# Worked Problems in Nanobody Design: Putative Acetyltransferase

Target, a putative acetyltransferase from Bacteria: MRLECRPMTPQTPQPLTFDSLDTSSRDAVAELFTRTFTASEGEREGILVGNLASELAGLIDDQEVMAIGARQGDALVGCVIFSHLQFEHASRIFMLSPLAVRTAFQRQGIGSQLIRHGLEELQRRSVAVVVTYGDPAFYGKAGFQPIAPGTIQPPFPLSQPQGWLGCSLMGEPLPALPGRPTCVRPFRNPAYW

Starting binder, a nanobody, with both chains numbered sequentially: QVQLQESGGGLVQAGGSLRLSCVASGRTVSDNLMVWFRQAPGKERKFVAAIRGETTDYAESVKGRFTISRDNAKNTVHLQMNSLKPEDTAVYYCHSRGGLFGPGYWGKGTQVTVSS

Folding the sequences together gives this model.
């Protein structure tokens, strides 16, 4: 069944669950990102994003990298990864990237639910700000807003600065944070930015 | 700013050929991911072909029939479409994305109609 033409099946699918992942999910996360981005952008891009997601999933811990997974039964159908950005005098800043929802499950609000669960968990961990590099039309619906120039710098110069967005988890305007942050090692490739 | 302009669409009989072009400004085609998508009426956009550096990729439905290439001197990406079928009928879009996850740019599209 094609995704766009998938009928409302008479069988009731198993409900979706949303939970934090650990490193045991590394292979499932890599497969999800590889397959999803291959379907949308070709095999080479799928491999690049899948490898990045695999490296991040291998670093999941309680401090630097967090991932939320969406599962239907035992099957991972969506994942969002958050990673720490270290500023000179600020340590409560995370970046949302990457995000994937399995092609067959897209346009069902799962991406938005993954983001919401992740932001709620980071808020519980006293994270103050989450940033992302992505589509303003999509992330704007989740409360991300453009970052005023010079307010919160990305780890590397951006090819598309209009995609640098932020979300305050404390209900206040985004703070001004001096300096360029350090991202986790898997993101330390200027070509990704 | 980045702009993408497609051309070369039209009406063609099944079995025929068309060559699409996407001229980019504000961005070099040689340094970035360039992608062709297509969208049939009432359907979602679907991946067709991509080029980054010397690497090309194709959707399974077009392998062997379509070829993506680029002309760096003209900052242009091409899609040579051979052995066209009625199911290839769609608006074809050129797309480019900054970095790995940055926001993308889309052209306005060019219509390809393949009659049986």
């Amino acid at each position: 069944m094609r995704l766009e033409c998938r009928p409302m099946t008479p069988q009731t699918p198993q409900p979706l669950t949303f939970d934090s992942l650990d490193t045991s999910s590394r292979d499932a996360v890599a497969e999800l990102f590889t397959r999803t981005f291959t379907a949308s952008e070709g095999e080479r891009e799928g491999i690049l994003v899948g490898n990045l997601a695999s490296e991040l999933a291998g670093l999941i811990d309680d401090q630097e990298v967090m991932a939320i997974g969406a599962r239907q039964g035992d099957a991972l159908v969506g994942c969002v990864i958050f990673s720490h950005l270290q500023f000179e005098h600020a340590s409560r800043i995370f970046m949302l990237s990457p995000l994937a929802v399995r092609t067959a499950f897209q346009r069902q609000g799962i991406g938005s639910q993954l983001i919401r669960h992740g932001l709620e968990e980071l808020q519980r961990r006293s994270v103050a700000v989450v940033v992302t590099y992505g589509d303003p039309a999509f992330y704007g619906k989740a409360g991300f807003q453009p970052i005023a120039p010079g307010t919160i710098q990305p780890p590397f110069p951006l090819s598309q600065p209009q995609g640098w967005l932020g979300c305050s988890l404390m209900g206040e305007p985004l703070p001004a944070l001096p300096g360029r942050p350090t991202c986790v090692r898997p993101f330390r490739n200027p070509a990704y930015w | 700013q980045v702009q993408l302009q497609e051309s070369g669409g039209g009406l063609v009989q099944a079995g025929g050929s068309l060559r699409l072009s996407c001229v980019a400004s504000g961005r070099t085609v040689s340094d970035n991911l360039m992608v062709w998508f297509r969208q049939a009426p009432g359907k979602e956009r679907k991946f067709v072909a991509a080029i980054r550096g010397e690497t090309t990729d194709y959707a399974e439905s077009v392998k062997g029939r379509f070829t993506i290439s680029r002309d760096n001197a003209k900052n242009t990406v091409h899609l040579q479409m051979n052995s066209l079928k009625p199911e290839d009928t769609a608006v074809y879009y050129c797309h480019s994305r900054g970095g790995l996850f940055g926001p993308g740019y889309w052209g306005k599209g060019t219509q390809v109609t393949v009659s049986s």

All structures and outcomes here are computed, not measured; they are what a structure prediction model expects, and real binding may differ.

## 1. G102S

Problem: G102 sits in CDR3 of the binder. Would you expect G102S to destabilise the binder–target complex?

Solution: Yes, the complex is predicted to be less stable, and the working design stays as it is. G102 makes only slight contact with the target's Y133. In the mutant, S102 packs against Y133 and Q160, and the binder's F101 gains contact with the target's Y192. However, the binder's R97 loses its salt bridge with the target's E45, keeping the one with E41. Perhaps the small serine gains do not repay that lost charge pair.

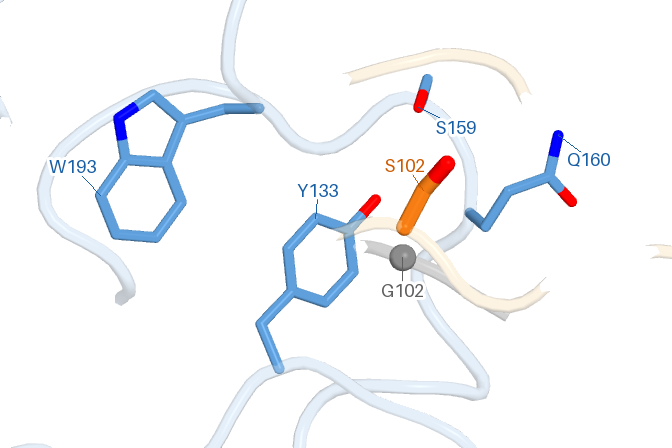
Close-up of G102S, with the old side chain in gray, the new one in orange and target residues Y133, S159, Q160 and W193 in blue. These views use one predicted model apiece and draw its polar contacts as dashes; the discussion ignores those that don't recur across predictions.

## 2. R52I

Problem: R52 lies in CDR2. How does the R52I mutant compare with the working design in its affinity for the target?

Solution: It is predicted to fall far short, so R52 stays. The arginine forms a salt bridge with E45 on a target helix. I52 has no lasting contact with the target. The likely reason is charge: isoleucine is uncharged and cannot pair with the acidic E45.

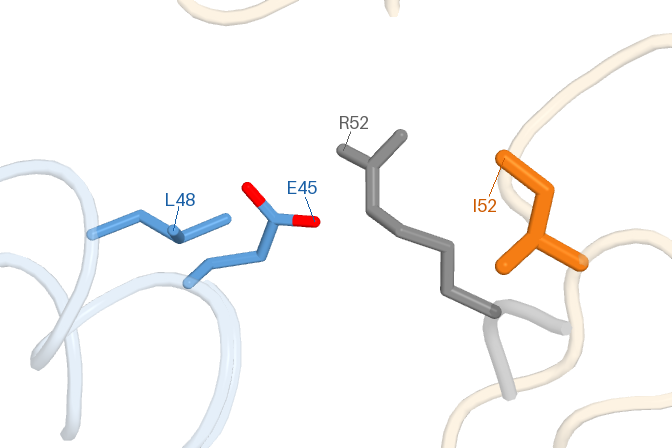
Close-up of R52I beside target residues E45 and L48.

## 3. R52H and G98H

Problem: This mutant combines a change in CDR2, R52H, with one in CDR3, G98H. True or false: compared with the working design, the pair changes binding to the target very little.

Solution: False; binding is predicted to deteriorate greatly, and neither change is kept. H52 replaces the salt bridge to the target's E45 with hydrogen bonds to R44 and E45, and packs on R44. H98 packs on the target's S159, where G98 had only grazed the surface. Next door, the binder's G99 loses its backbone hydrogen bond to S159, and F101 no longer packs on V49. The bulk of H98 may disturb the loop, but the two changes came together, so the loss cannot be assigned to either.

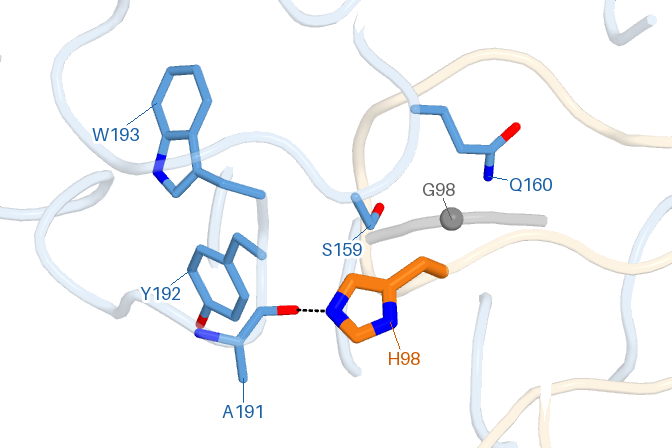
Close-up of G98H with target residues S159, Q160, A191, Y192 and W193.

## 4. L33R and R97K

Problem: L33R is in CDR1 and R97K is in CDR3. Would you expect this double mutant to destabilise the binder–target complex?

Solution: No, the complex is predicted to be more stable, and both changes enter the working design. L33 only packs on the target's E45. R33 keeps that packing, adds salt bridges with E41 and E45, and hydrogen-bonds to the backbone of E41. Meanwhile R97 gives up its own salt bridges to those two acids, and K97 merely brushes Q160. A positive charge at position 33 plausibly suits this acidic patch, though the separate share of each change is unknown.

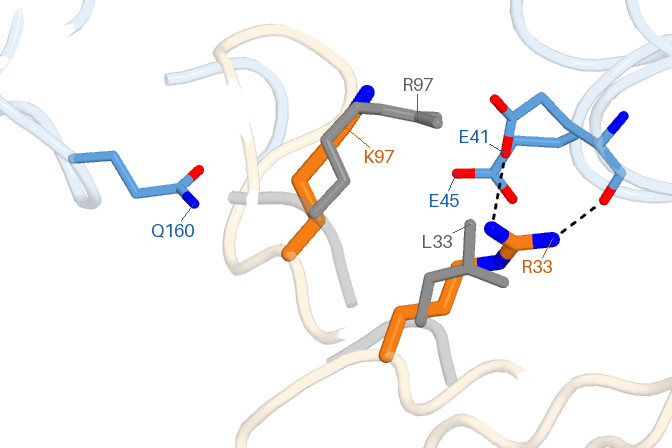
Close-up of L33R and R97K with target residues E41, E45 and Q160.

## 5. G99V

Problem: G99 is in CDR3. How does the G99V mutant compare with the working design in its affinity for the target?

Solution: It is predicted to fall far short, and G99 is retained. The glycine's backbone hydrogen bond to the target's S159 disappears. V99 packs on Y133 and W193 instead, and K97 gains a salt bridge with E41. But L100 of the binder loses its backbone hydrogen bonds with the target's A191 and Y192, and F101 loses contact with F187. Valine's added bulk probably pushes this tightly placed stretch out of position.

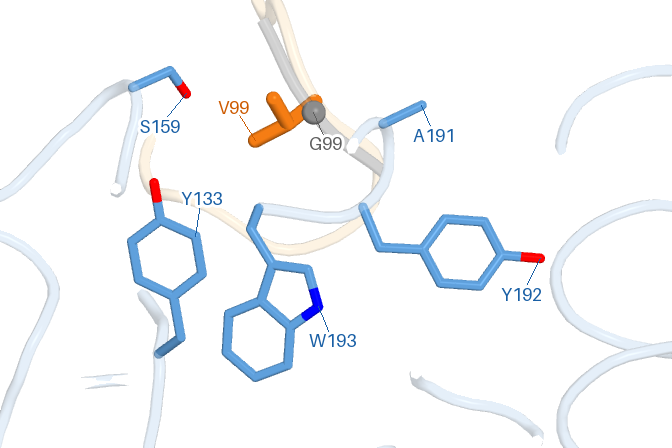
Close-up of G99V with target residues Y133, S159, A191, Y192 and W193.

## 6. R27S and G102S

Problem: R27S alters CDR1, while G102S returns to CDR3, now on the updated working design. True or false: compared with the working design, the pair changes binding to the target very little.

Solution: True, as predicted; the two are about level, and the working design is left alone. R27 has only slight contact with the target's S159 and Q160, and S27 has none that lasts. S102 hydrogen-bonds to Y133 and S159 and packs on Y133 and Q160. The contacts do not explain why these additions bring no predicted benefit; a hidden cost from either change remains possible.

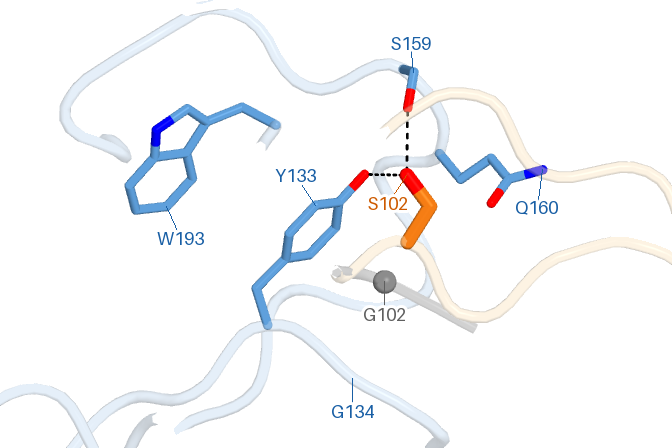
Close-up of G102S with target residues Y133, G134, S159, Q160 and W193.

## 7. D57Y

Problem: D57 belongs to CDR2. Would you expect D57Y to destabilise the binder–target complex?

Solution: Yes, the complex is predicted to be much less stable, and D57 stays. The aspartate's side chain hydrogen-bonds to the backbone of the target's E43 and R44, even though E43 carries a like charge. Y57 packs on R44 and hydrogen-bonds to it, but the bonds to the target backbone go, as does the salt bridge between the binder's R52 and the target's E45. A large aromatic ring is probably a poor replacement for a small, charged side chain here.

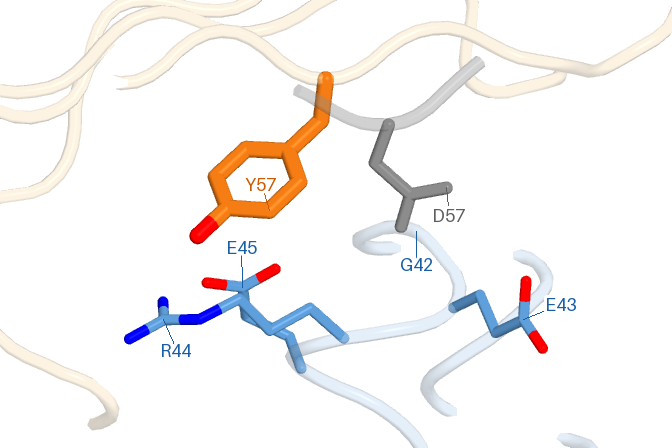
Close-up of D57Y with target residues G42, E43, R44 and E45.

## 8. D57N and G102L

Problem: D57N changes CDR2 and G102L changes CDR3. How does this mutant compare with the working design in its affinity for the target?

Solution: It is predicted to fall far short, and neither change is adopted. The model does not settle on a reliable placement for this mutant, so there are no new contacts to interpret. What is at stake is D57's bonding to the backbone of the target's E43 and R44, and the light touch of G102 near Y133, G134 and Q160. Which change does the harm cannot be told.

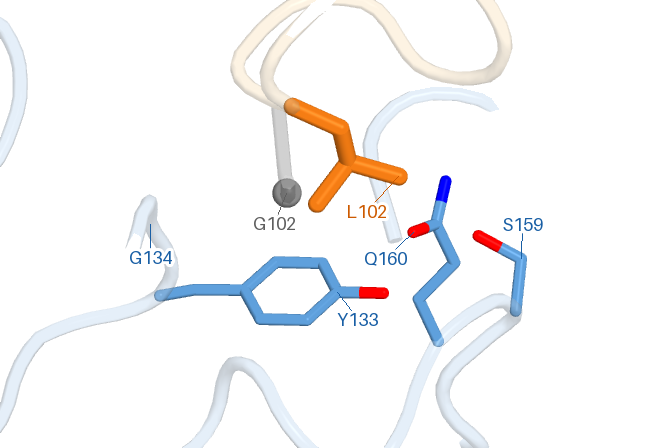
Close-up of G102L with target residues Y133, G134, S159 and Q160.

## 9. G104S

Problem: G104 is near the end of CDR3. True or false: compared with the working design, G104S changes binding to the target very little.

Solution: False; binding is predicted to improve, and S104 joins the working design. The serine itself has no lasting contact with the target, where G104 had only grazed Q160. Elsewhere, T56 gains a backbone hydrogen bond to the target's R44, K97 a salt bridge with E41, and F101 packing on F37. Against that, L100 and F101 each lose a backbone hydrogen bond, with A191 and Y192 respectively. The benefit seems indirect, and the contacts do not pin down its cause.

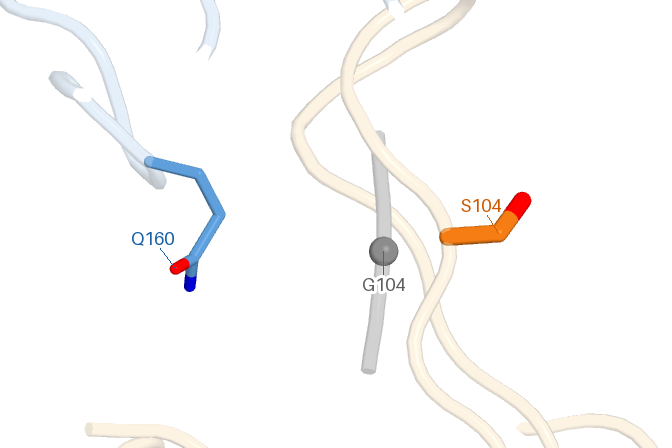
Close-up of G104S with target residue Q160.

## 10. D57L

Problem: Position 57 in CDR2 is changed again, this time alone and to leucine. Would you expect D57L to destabilise the binder–target complex?

Solution: Yes, the complex is predicted to be much less stable, and D57 remains. L57 only grazes the target's R44, and the hydrogen bonds to the backbone of E43 and R44 are gone. Neighbouring T55 and T56 also lose their contacts with R44. A new hydrogen bond from the binder's H95 to E41 does not make up for this. Leucine's nonpolar side chain cannot form the hydrogen bonds that aspartate does, which is the likely problem.

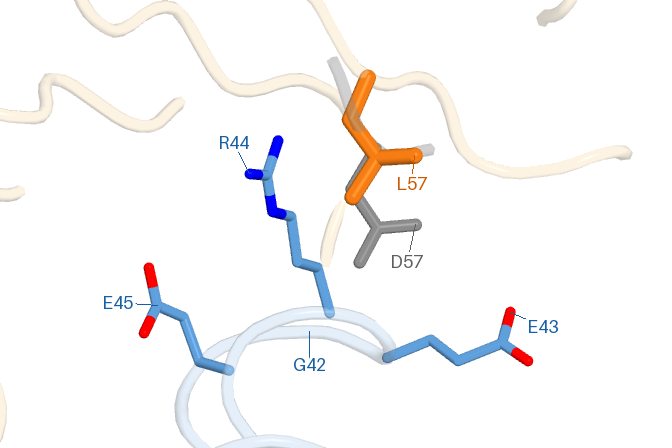
Close-up of D57L with target residues G42, E43, R44 and E45.

## 11. T56D and G102L

Problem: T56D is in CDR2 and G102L in CDR3. How does this mutant compare with the working design in its affinity for the target?

Solution: It is predicted to fall far short, and the working design is unchanged. Again the model finds no dependable placement. Before the change, T56 makes a backbone hydrogen bond to the target's R44, and G102 lightly touches Y133 and G134. With no trustworthy new contacts, the blame cannot be divided.

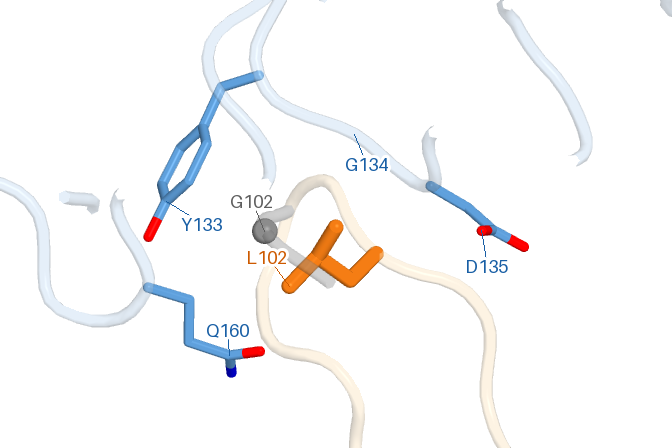
Close-up of G102L with target residues Y133, G134, D135 and Q160.

## 12. L100F and P103E

Problem: Both changes fall in CDR3. True or false: compared with the working design, L100F with P103E changes binding to the target very little.

Solution: False; binding is predicted to deteriorate greatly, and both original residues stay. L100 packs on the target's L48, V49 and Y192, while P103 packs on Y133, G134, P136, Q160 and G163. The mutant has no reliably modelled placement. A larger ring at 100 or a charge at 103 could each upset this packing, but the pair does not show which matters.

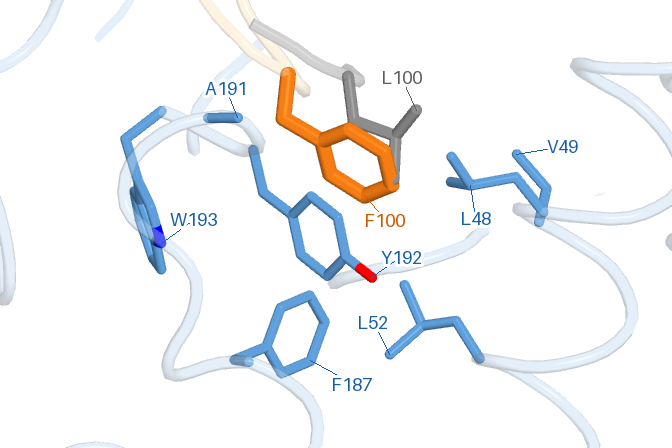
L100F laid onto the earlier design's pose, with target residues L48, V49, L52, F187, A191, Y192 and W193.

## 13. G102S and Y105M

Problem: Here G102S is joined by Y105M, also in CDR3. Would you expect the pair to destabilise the binder–target complex?

Solution: Yes, the complex is predicted to be much less stable, and neither change is carried forward. S102 packs on the target's Y133 and Q160 and hydrogen-bonds to Q160. Y105 had hydrogen bonds to Q160 and Q162, whereas M105 only skims them. Further along, L100 loses contact with L48, and F101 with F37. The contacts do not show which change is responsible.

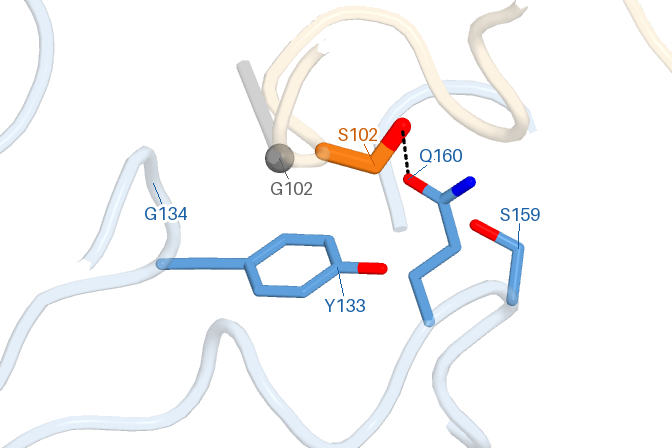
Close-up of G102S with target residues Y133, G134, S159 and Q160.

## 14. F101P

Problem: F101 is in the middle of CDR3. How does the F101P mutant compare with the working design in its affinity for the target?

Solution: It is predicted to fall far short, and F101 is kept. The phenylalanine packs among the target's F37, V49, L52 and P98, a largely greasy setting. With P101 the model offers no trustworthy placement. Proline is smaller and lacks an aromatic ring, so it probably cannot fill the same space.

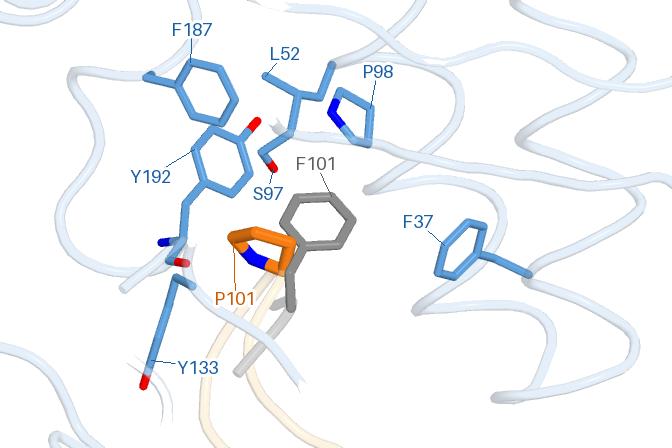
Close-up of F101P with target residues F37, L52, S97, P98, Y133, F187 and Y192.

## 15. L100R

Problem: Position 100 in CDR3 is now changed alone. True or false: compared with the working design, L100R changes binding to the target very little.

Solution: False; binding is predicted to deteriorate greatly, and L100 stays. R100 gains a salt bridge with the target's E45 and still packs on L48, V49 and Y192. It loses the backbone hydrogen bond with Y192. A likely cost is placing a charge against nonpolar L48 and V49, which the new salt bridge does not offset.

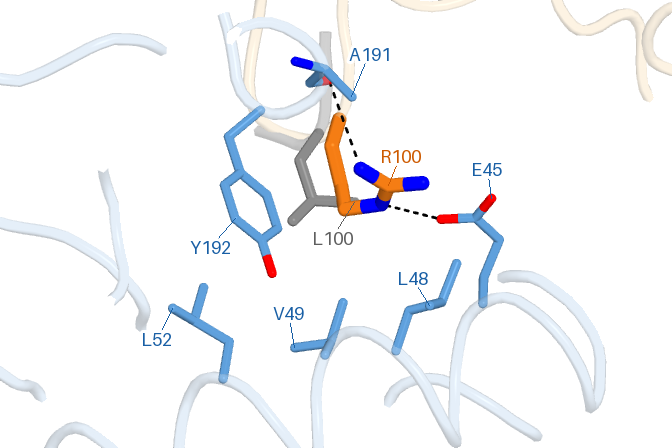
Close-up of L100R with target residues E45, L48, V49, L52, A191 and Y192.

## 16. T56E and Y105T

Problem: T56E is in CDR2 and Y105T in CDR3. Would you expect this mutant to destabilise the binder–target complex?

Solution: No, the complex is predicted to be more stable, and both changes are carried forward. Yet E56 only grazes the target's R44, losing the backbone hydrogen bond there, and T105 has no lasting contact where Y105 had bonded to Q160 and Q162. The one gain is P103 packing on Q162. These contacts do not explain the improvement, nor separate the two changes.

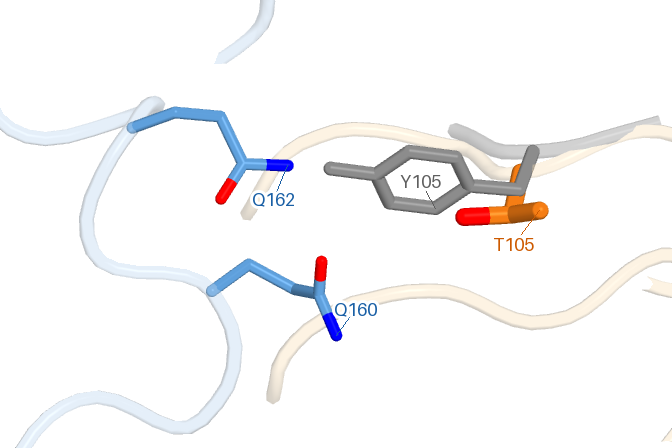
Close-up of Y105T with target residues Q160 and Q162.

## The final design

The last mutant is the overall best, predicted to be far better than the start. It carries L33R, T56E, R97K, G104S and Y105T.

Final binder: QVQLQESGGGLVQAGGSLRLSCVASGRTVSDNRMVWFRQAPGKERKFVAAIRGETEDYAESVKGRFTISRDNAKNTVHLQMNSLKPEDTAVYYCHSKGGLFGPSTWGKGTQVTVSS

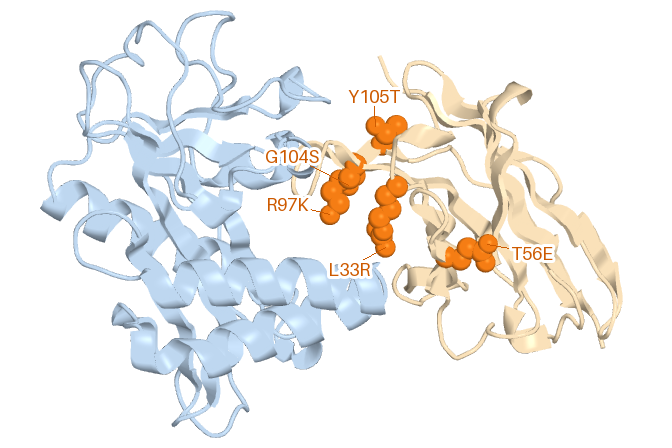
The whole final complex, with the target in pale blue, the binder in pale orange and the side chains that differ from the start as orange spheres.

## What this target wants from a binder

The predictions favor positive charge facing the target's acidic helix residues E41 and E45. R52 is best left as arginine: isoleucine alone fares far worse, as does histidine alongside G98H. R33 and K97 work well together, each pairing with E41 in the final model.

At position 57, they favor a small acidic side chain that bonds to the backbone of E43 and R44. Tyrosine and leucine both fail there; asparagine was tried only beside G102L.

In CDR3, keep G99 compact, L100 nonpolar and F101 aromatic, with P103 packing nearby. Avoid valine at 99, arginine at 100 and proline at 101. The evidence against L100F and P103E is joint.

Be cautious at G102: serine ranges from neutral to harmful depending on its surroundings, and leucine appears only in failed pairs. Finally, S104, E56 and T105 show that a predicted gain need not come with new direct contacts, so a contact count alone is a poor guide.